Mutations in a minibinder against cytochrome b562

The target was cytochrome b562 from Alteromonadales.

Target sequence: MKKLQTLITTAFALGLSMSVLNLATADEKYNHFPSLAAPDLKTALCNLSQYNSKLSDITSKNELSTEDMLKVHELTYTLENALIQLTKDLETMAVELEKVHKASERLDQQTIKTSGEKYASAMQQVFAQTKCN

Starting binder sequence: MKSLREQLRELQELIRELLRIIREFRNGPLSPDQKEQKVRDMSVVLQAIMKQIEKIYEVMEEEESSS

Predicted starting complex, target first:
């Protein structure tokens, strides 16, 4: 008699849990990849590292579901923000490096010094700030 | 090992490639199989970017050690 009453109580609780699980699952899968800003190079590099792990988890699957494609779509906004910032910073470094290269061909000591200092400063900022913690 | 200038140029090329793949994935009329292929291509190129960044760190560390 008492075991049967326990089973009835358990079944009622499971019915309520099914409704909650459906809502939580949908919200968690769909809303957990916001578009993260990358306002500087450190944040861009850290976001790339973190989101590389997220993308790798998805692509480790043999087949990708519709939900996986929606997750990837959301991931691409953070990836793109980080890549755009990294593009800007690398282009600045490449411009200064090209100035040094051209100045060396014509023995322009002043330009070698000034553009070389800008390049070294940018490189130091990139690689001094690459730890994500 | 390649020079730091060459390593940076390679990184720039990989970034341009990944941006192209992302934009094609989001904006192109793609079949489900084509979308999955773009996702797998994204992963490959992003992993190559992360490896290239690690190579740049290694080159910088070697230059420091040889000072």
């Amino acid at each position: 008699m008492k075991k049967l009453q326990t089973l009835i109580t358990t079944a009622f609780a499971l019915g309520l849990s099914m409704s909650v699980l459906n809502l939580a699952t949908a919200d968690e899968k769909y809303n957990h990849f916001p578009s993260l800003a990358a306002p500087d190079l450190k944040t861009a590099l850290c976001n790339l590292s973190q989101y590389n792990s997220k993308l790798s988890d998805i692509t480790s699957k043999n087949e990708l579901s519709t939900e996986d494609m929606l997750k990837v779509h959301e991931l691409t906004y953070t990836l793109e923000n980080a890549l755009i910032q990294l593009t800007k910073d690398l282009e600045t470094m490449a411009v200064e490096l090209e100035k040094v290269h051209k100045a060396s061909e014509r023995l322009d000591q002043q330009t070698i010094k000034t553009s070389g200092e800008k390049y070294a400063s940018a490189m130091q900022q990139v690689f001094a700030q690459t730890k994500c913690n | 090992m390649k020079s730091l200038r060459e390593q940076l140029r390679e990184l720039q090329e990989l970034i341009r490639e990944l941006l192209r793949i992302i934009r094609e994935f989001r904006n192109g009329p793609l079949s489900p199989d084509q979308k999955e292929q773009k996702v797998r291509d994204m992963s490959v190129v992003l992993q190559a970017i992360m490896k290239q960044i690690e190579k740049i760190y290694e080159v910088m560390e070697e230059e420091e050690s040889s000072s």

All structures and changes in binding were predicted by computation, and none was confirmed by measurement.

The p.Arg5Phe, p.Met50Phe variant showed essentially unchanged predicted binding. In the binder's first helix, Phe5 kept the arginine's contact with target Leu97 but gave up its salt bridge to Glu98. In the second, Phe50 lay against target Leu48, Ser49 and Asn52 as methionine had, so the ring found no new partner. The starting design remained the parent sequence.

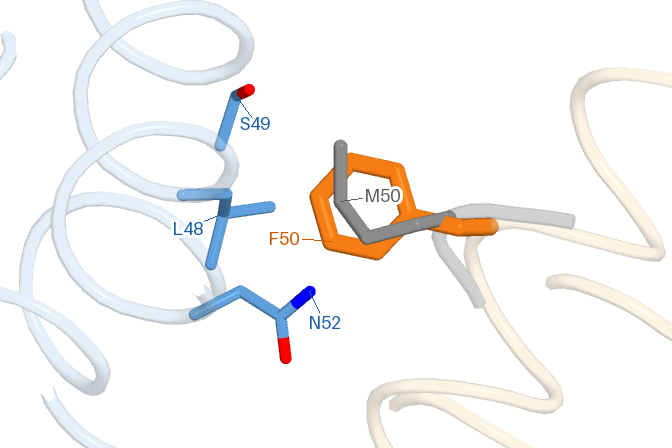
Binder p.Met50Phe beside target Leu48, Ser49 and Asn52, with the old side chain gray, the new one orange and target residues blue. Dashes in these pictures mark polar contacts in a single prediction; a bond that most other predictions lack is treated as absent in the text.

After p.Leu8Arg, p.Leu19Phe and p.Arg40Val, predicted binding remained comparable. In helix 1, Arg8 leaned more fully on target Leu90 and reached Ala94, while Phe19 added Ile84 to the leucine's partners, Glu80 and Leu83. In helix 2, valine could not replace the hydrogen bonds from Arg40 to the target backbone at Thr59, Lys61 and Asn62. Gains and losses may have cancelled.

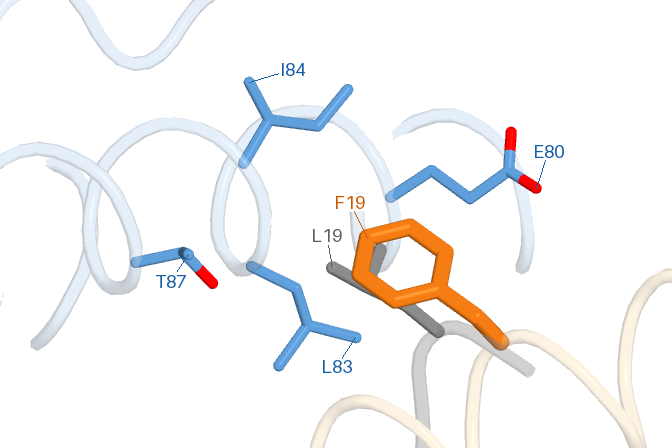
Binder p.Leu19Phe with target Glu80, Leu83, Ile84 and Thr87.

For the variant combining p.Leu19Ala and p.Met42Phe, predicted binding was weaker than that of the parent sequence. Ala19 lost target Glu80 and only grazed Leu83. Phe42, in helix 2, added target Leu55 and Leu79 to the methionine's Val72 and Thr76, but the hydrogen bonds from binder Arg26 to target Thr76 and binder Gln47 to target Ser56 disappeared. Either an uncovered hydrophobic patch or crowding by the ring could have been responsible.

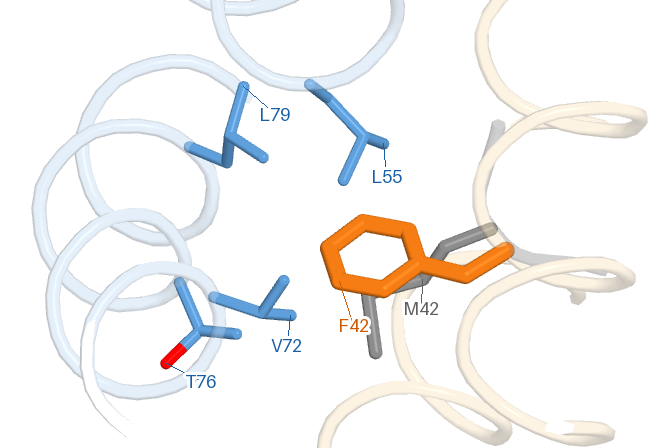
Binder p.Met42Phe with target Leu55, Val72, Thr76 and Leu79.

With p.Gln12Asn and p.Leu18Thr present, the binder's grip was expected to hold. Both shortened side chains in helix 1. Where glutamine had rested on target Leu90, Asn12 only brushed it and Thr87. Thr18 still met target Leu83, suggesting that a smaller, partly polar residue could serve there.

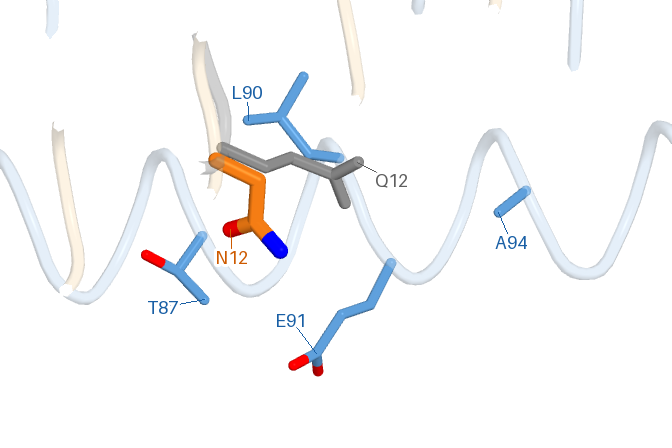
Binder p.Gln12Asn with target Thr87, Leu90, Glu91 and Ala94.

In this binder, p.Gln12Asp, p.Arg40Glu and p.Ile56Ala did not appreciably alter predicted binding. Asp12 sat as loosely as asparagine had, and position 56 in helix 2 made no lasting contact before or after. Glu40, lacking arginine's donor groups, lost the hydrogen bonds to the target backbone, which again appeared dispensable.

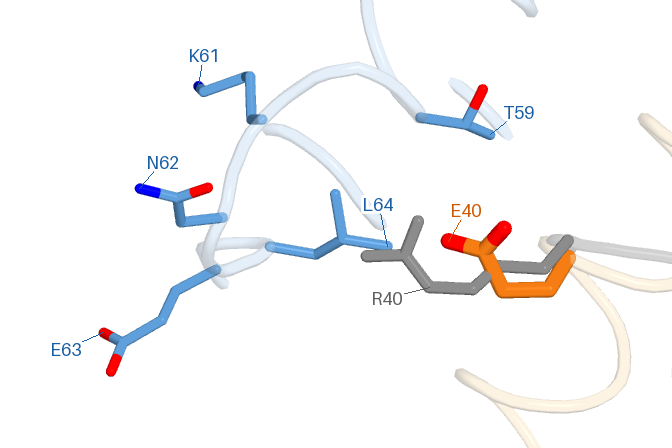
Binder p.Arg40Glu with target Thr59, Lys61, Asn62, Glu63 and Leu64.

The p.Leu11Val, p.Phe25Tyr, p.Arg26Lys variant, altered only in helix 1, showed similar predicted binding. Val11 preserved the contact with target Leu90. Tyr25 stayed against target Val72 and His73, giving up Thr76 but hydrogen bonding to the Met69 backbone. Lys26 lost the hydrogen bond to target Thr76 yet kept His73, Tyr77 and the salt bridge to Glu80. These conservative replacements left most of the chemistry intact.

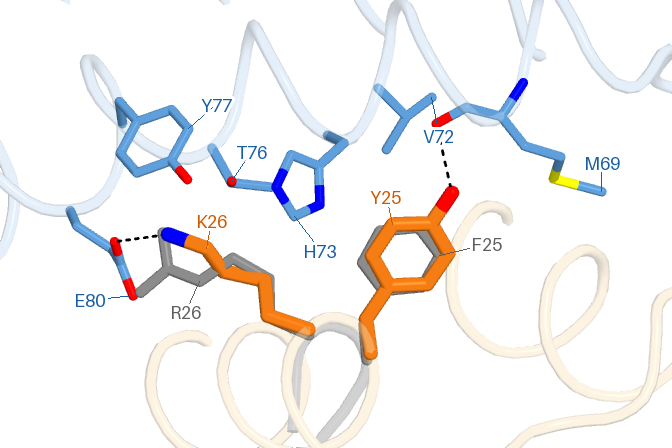
Binder p.Arg26Lys and p.Phe25Tyr with target Met69, Val72, His73, Thr76, Tyr77 and Glu80.

Modelled binding after p.Leu19Gln, p.Arg40Leu and p.Gln47Phe stayed comparable. Gln19 lost target Glu80 but, unlike alanine, still covered Leu83, probably with its methylene groups. Leu40 traded the backbone hydrogen bonds for packing against target Thr59. Phe47, in helix 2, forfeited the hydrogen bond to target Ser56 and merely skimmed Asn52.

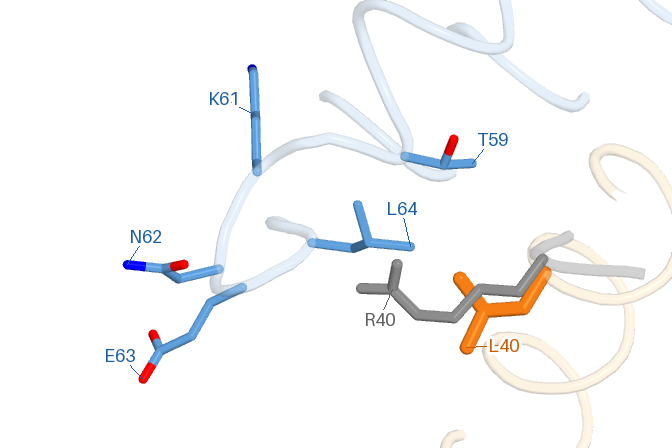
Binder p.Arg40Leu with target Thr59, Lys61, Asn62, Glu63 and Leu64.

For p.Phe25Val with p.Lys35Thr and p.Tyr57Phe, computed binding was on par with that of the parent sequence. Val25 fell short of target Val72, His73 and Thr76, which the ring had covered. In helix 2, Thr35 retained target Met69, and Phe57 shifted from target Phe127 to Val126 and Gln129. The contacts did not explain why removing the ring at 25 cost so little.

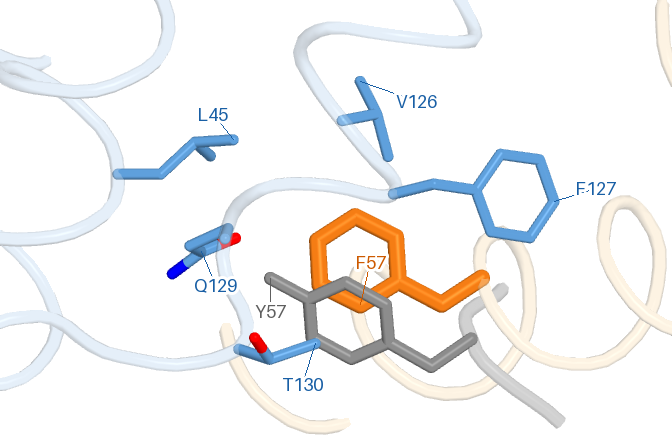
Binder p.Tyr57Phe with target Leu45, Val126, Phe127, Gln129 and Thr130.

With p.Phe25His and p.Leu46Gly in place, the binder was predicted to keep its hold. His25 left the phenylalanine's patch and made only glancing contact with target Met69. Gly46, in helix 2, replaced packing against target Asn52 and Leu79 with a backbone hydrogen bond to Asn52. This and a new bond from binder Ser43 to target Ser56 may have compensated, although glycine generally destabilizes helices.

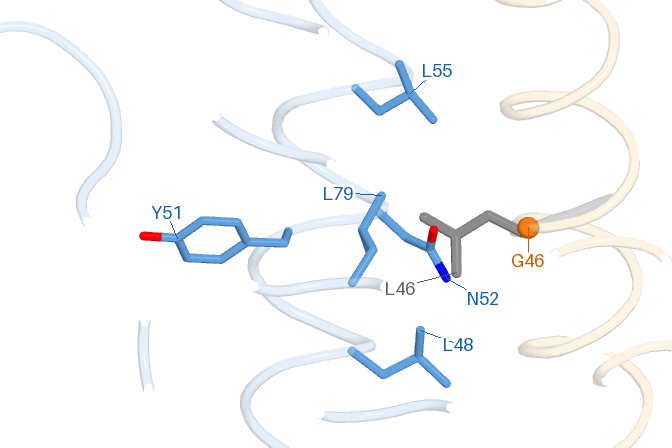
Binder p.Leu46Gly with target Leu48, Tyr51, Asn52, Leu55 and Leu79.

Together, p.Lys35Ser and p.Glu36Lys did little to predicted binding. Ser35 largely withdrew from target Met69, while its helix 2 neighbor Lys36 lay against Leu64 and Met69 just as glutamate had. The contact at 36 thus seemed to use the aliphatic stem of the side chain, whatever its charge.

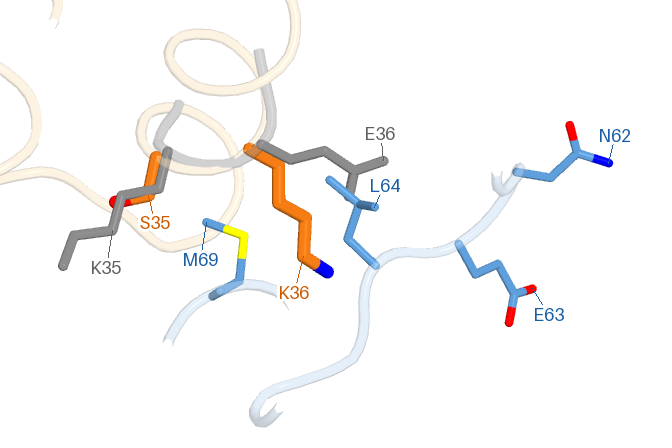
Binder p.Glu36Lys and p.Lys35Ser with target Asn62, Glu63, Leu64 and Met69.

The p.Arg23His, p.Arg26Gly variant showed about the same predicted binding. Both helix 1 arginines had formed salt bridges to target Glu80, and Arg26 had also engaged His73, Thr76 and Tyr77. Neither replacement kept a stable contact. Perhaps these polar interactions had little net value, since charged groups must shed water to pair.

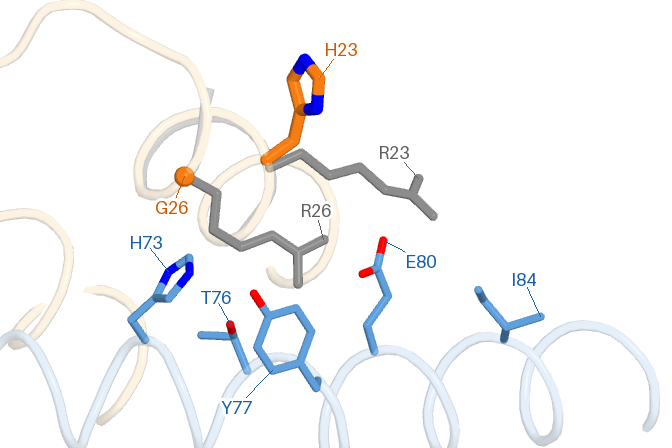
Binder p.Arg26Gly and p.Arg23His with target His73, Thr76, Tyr77, Glu80 and Ile84.

After p.Ile22Tyr and p.Glu36Ser, predicted binding deteriorated sharply. Tyr22, in helix 1, kept the isoleucine's contact with target Thr76 and extended to Glu80. Ser36 scarcely reached target Leu64 and Met69, and binder Arg40 lost its hydrogen bond to the target Lys61 backbone. The ring may have been too bulky or the serine too short, but the two effects could not be separated. The parent sequence was retained.

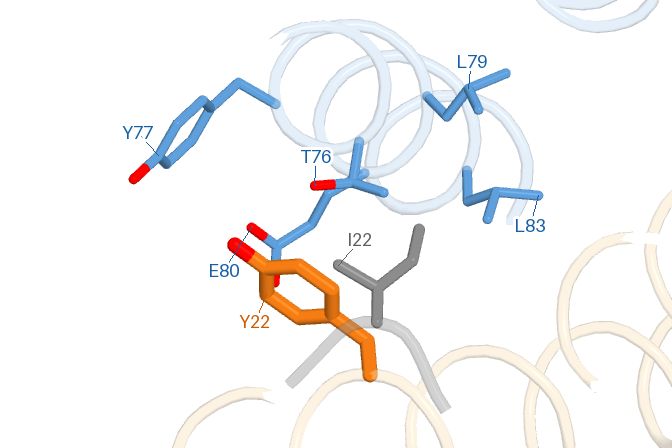
Binder p.Ile22Tyr with target Thr76, Tyr77, Leu79, Glu80 and Leu83.

For the p.Leu19Tyr, p.Arg26Phe, p.Met60Val variant, predicted binding was far weaker than that of the parent sequence. The binder could not be placed reliably, so nothing could be said of new contacts. Originally, Leu19 had met target Glu80 and Leu83, Arg26 the patch from His73 to Glu80, and Met60, in helix 2, target Met123 and Phe127. Since Phe19 and Gly26 had been tolerated, neither a ring at 19 nor the loss of Arg26 was an obvious explanation by itself.

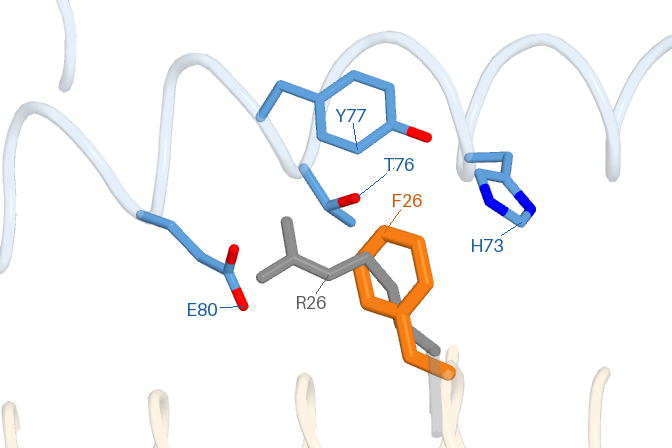
Binder p.Arg26Phe with target His73, Thr76, Tyr77 and Glu80.

Given p.Gln12Tyr, p.Arg26Asp and p.Lys35Glu, the binder's hold was expected to stay much the same. Tyr12 spread from target Leu90 to Thr87 and Glu91, hydrogen bonding to the latter. Asp26 hydrogen bonded to target His73 and Thr76 but faced Glu80 with a like charge, and Glu35 only grazed target Met69 and His73. The tyrosine's gains may have offset the repulsion.

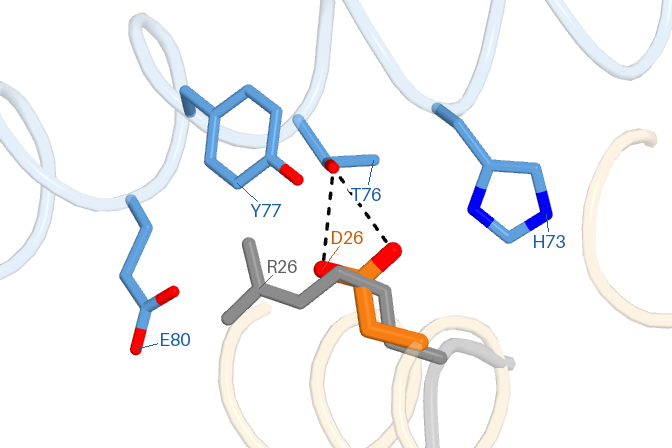
Binder p.Arg26Asp with target His73, Thr76, Tyr77 and Glu80.

In this binder, p.Ile15Ala and p.Met60Ala boosted predicted binding. Ile15, in helix 1, had pressed against target Leu83 and Leu86, and Met60 against Met123 and Phe127, whereas the alanines touched the target only lightly. Elsewhere, binder Leu11 gained target Leu86, binder Phe25 gained target Met69, and binder Arg16 formed a salt bridge to target Glu91. Smaller side chains that favor a helix may have let the binder settle better, though neither mutation was tested alone. This variant became the parent sequence.

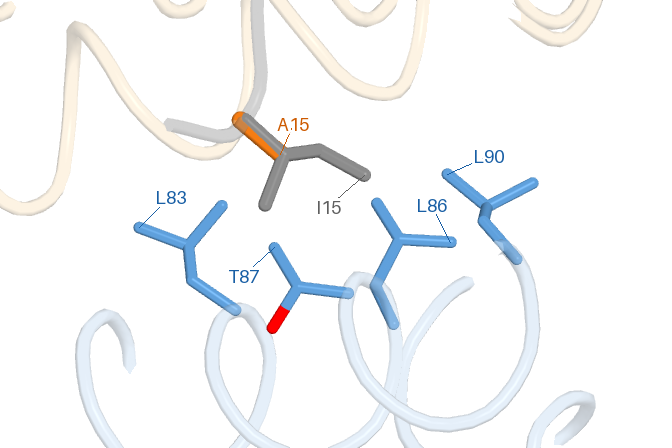
Binder p.Ile15Ala with target Leu83, Leu86, Thr87 and Leu90.

Added to that parent sequence, p.Arg5Leu, p.Gln7His and p.Glu36Lys gave better predicted binding. Leu5 rested on target Ala94, a suitable nonpolar partner, where arginine had met Leu97. Position 7 in helix 1 had no consistent contact either way. Lys36 kept target Leu64 and recovered Met69, which glutamate had lost in the new parent sequence. Binder Ile56 and Ala60 also closed on target Met123, and binder Tyr57 on target Val126, although binder Leu8 lost target Tyr119. Lys36 had brought no gain alongside Ser35, and no single mutation could be credited here. All three were kept.

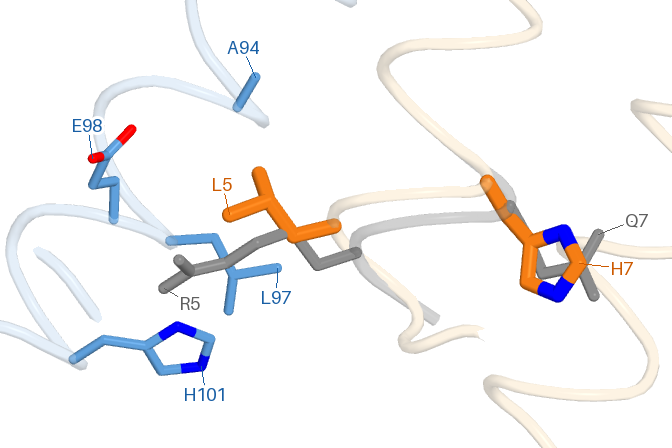
Binder p.Arg5Leu and p.Gln7His with target Ala94, Leu97, Glu98 and His101.

This variant was the best overall, carrying p.Arg5Leu, p.Gln7His, p.Ile15Ala, p.Glu36Lys and p.Met60Ala. It had a confidently modelled interface and was predicted to bind better than the starting design.

Final binder sequence: MKSLLEHLRELQELARELLRIIREFRNGPLSPDQKKQKVRDMSVVLQAIMKQIEKIYEVAEEEESSS

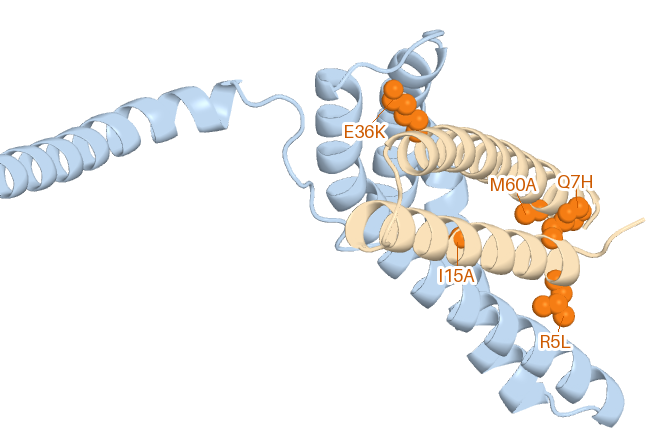
The final complex, with the target pale blue, the binder pale orange and side chains that differ from the start as orange spheres.

Overall, the predictions favored two helices presenting mostly nonpolar side chains of moderate size. In helix 1, binder Leu4, Leu5, Leu8, Leu11, Leu18, Leu19 and Ile22 followed the target surface from Leu97 past Leu90 and Leu83 to Thr76. In helix 2, binder Val39, Met42, Leu46 and Met50 covered target Leu64, Val72, Leu79 and Leu48, with Tyr57 against Val126 and Phe127. The favored combination had alanine at binder positions 15 and 60, a side chain at 19 long enough to cover target Leu83, and a long stem at 36 to span target Leu64 and Met69.

Binder Phe25 and the polar contacts of Arg23, Arg26 and Arg40 persisted in the final design but proved replaceable in the models. The changes to avoid, each seen only in combination, were Ala19 with Phe42, Tyr22 with Ser36, and Tyr19 with Phe26 and Val60. All introduced an aromatic ring near target Thr76 or Glu80, so the predictions favored caution with added bulk there.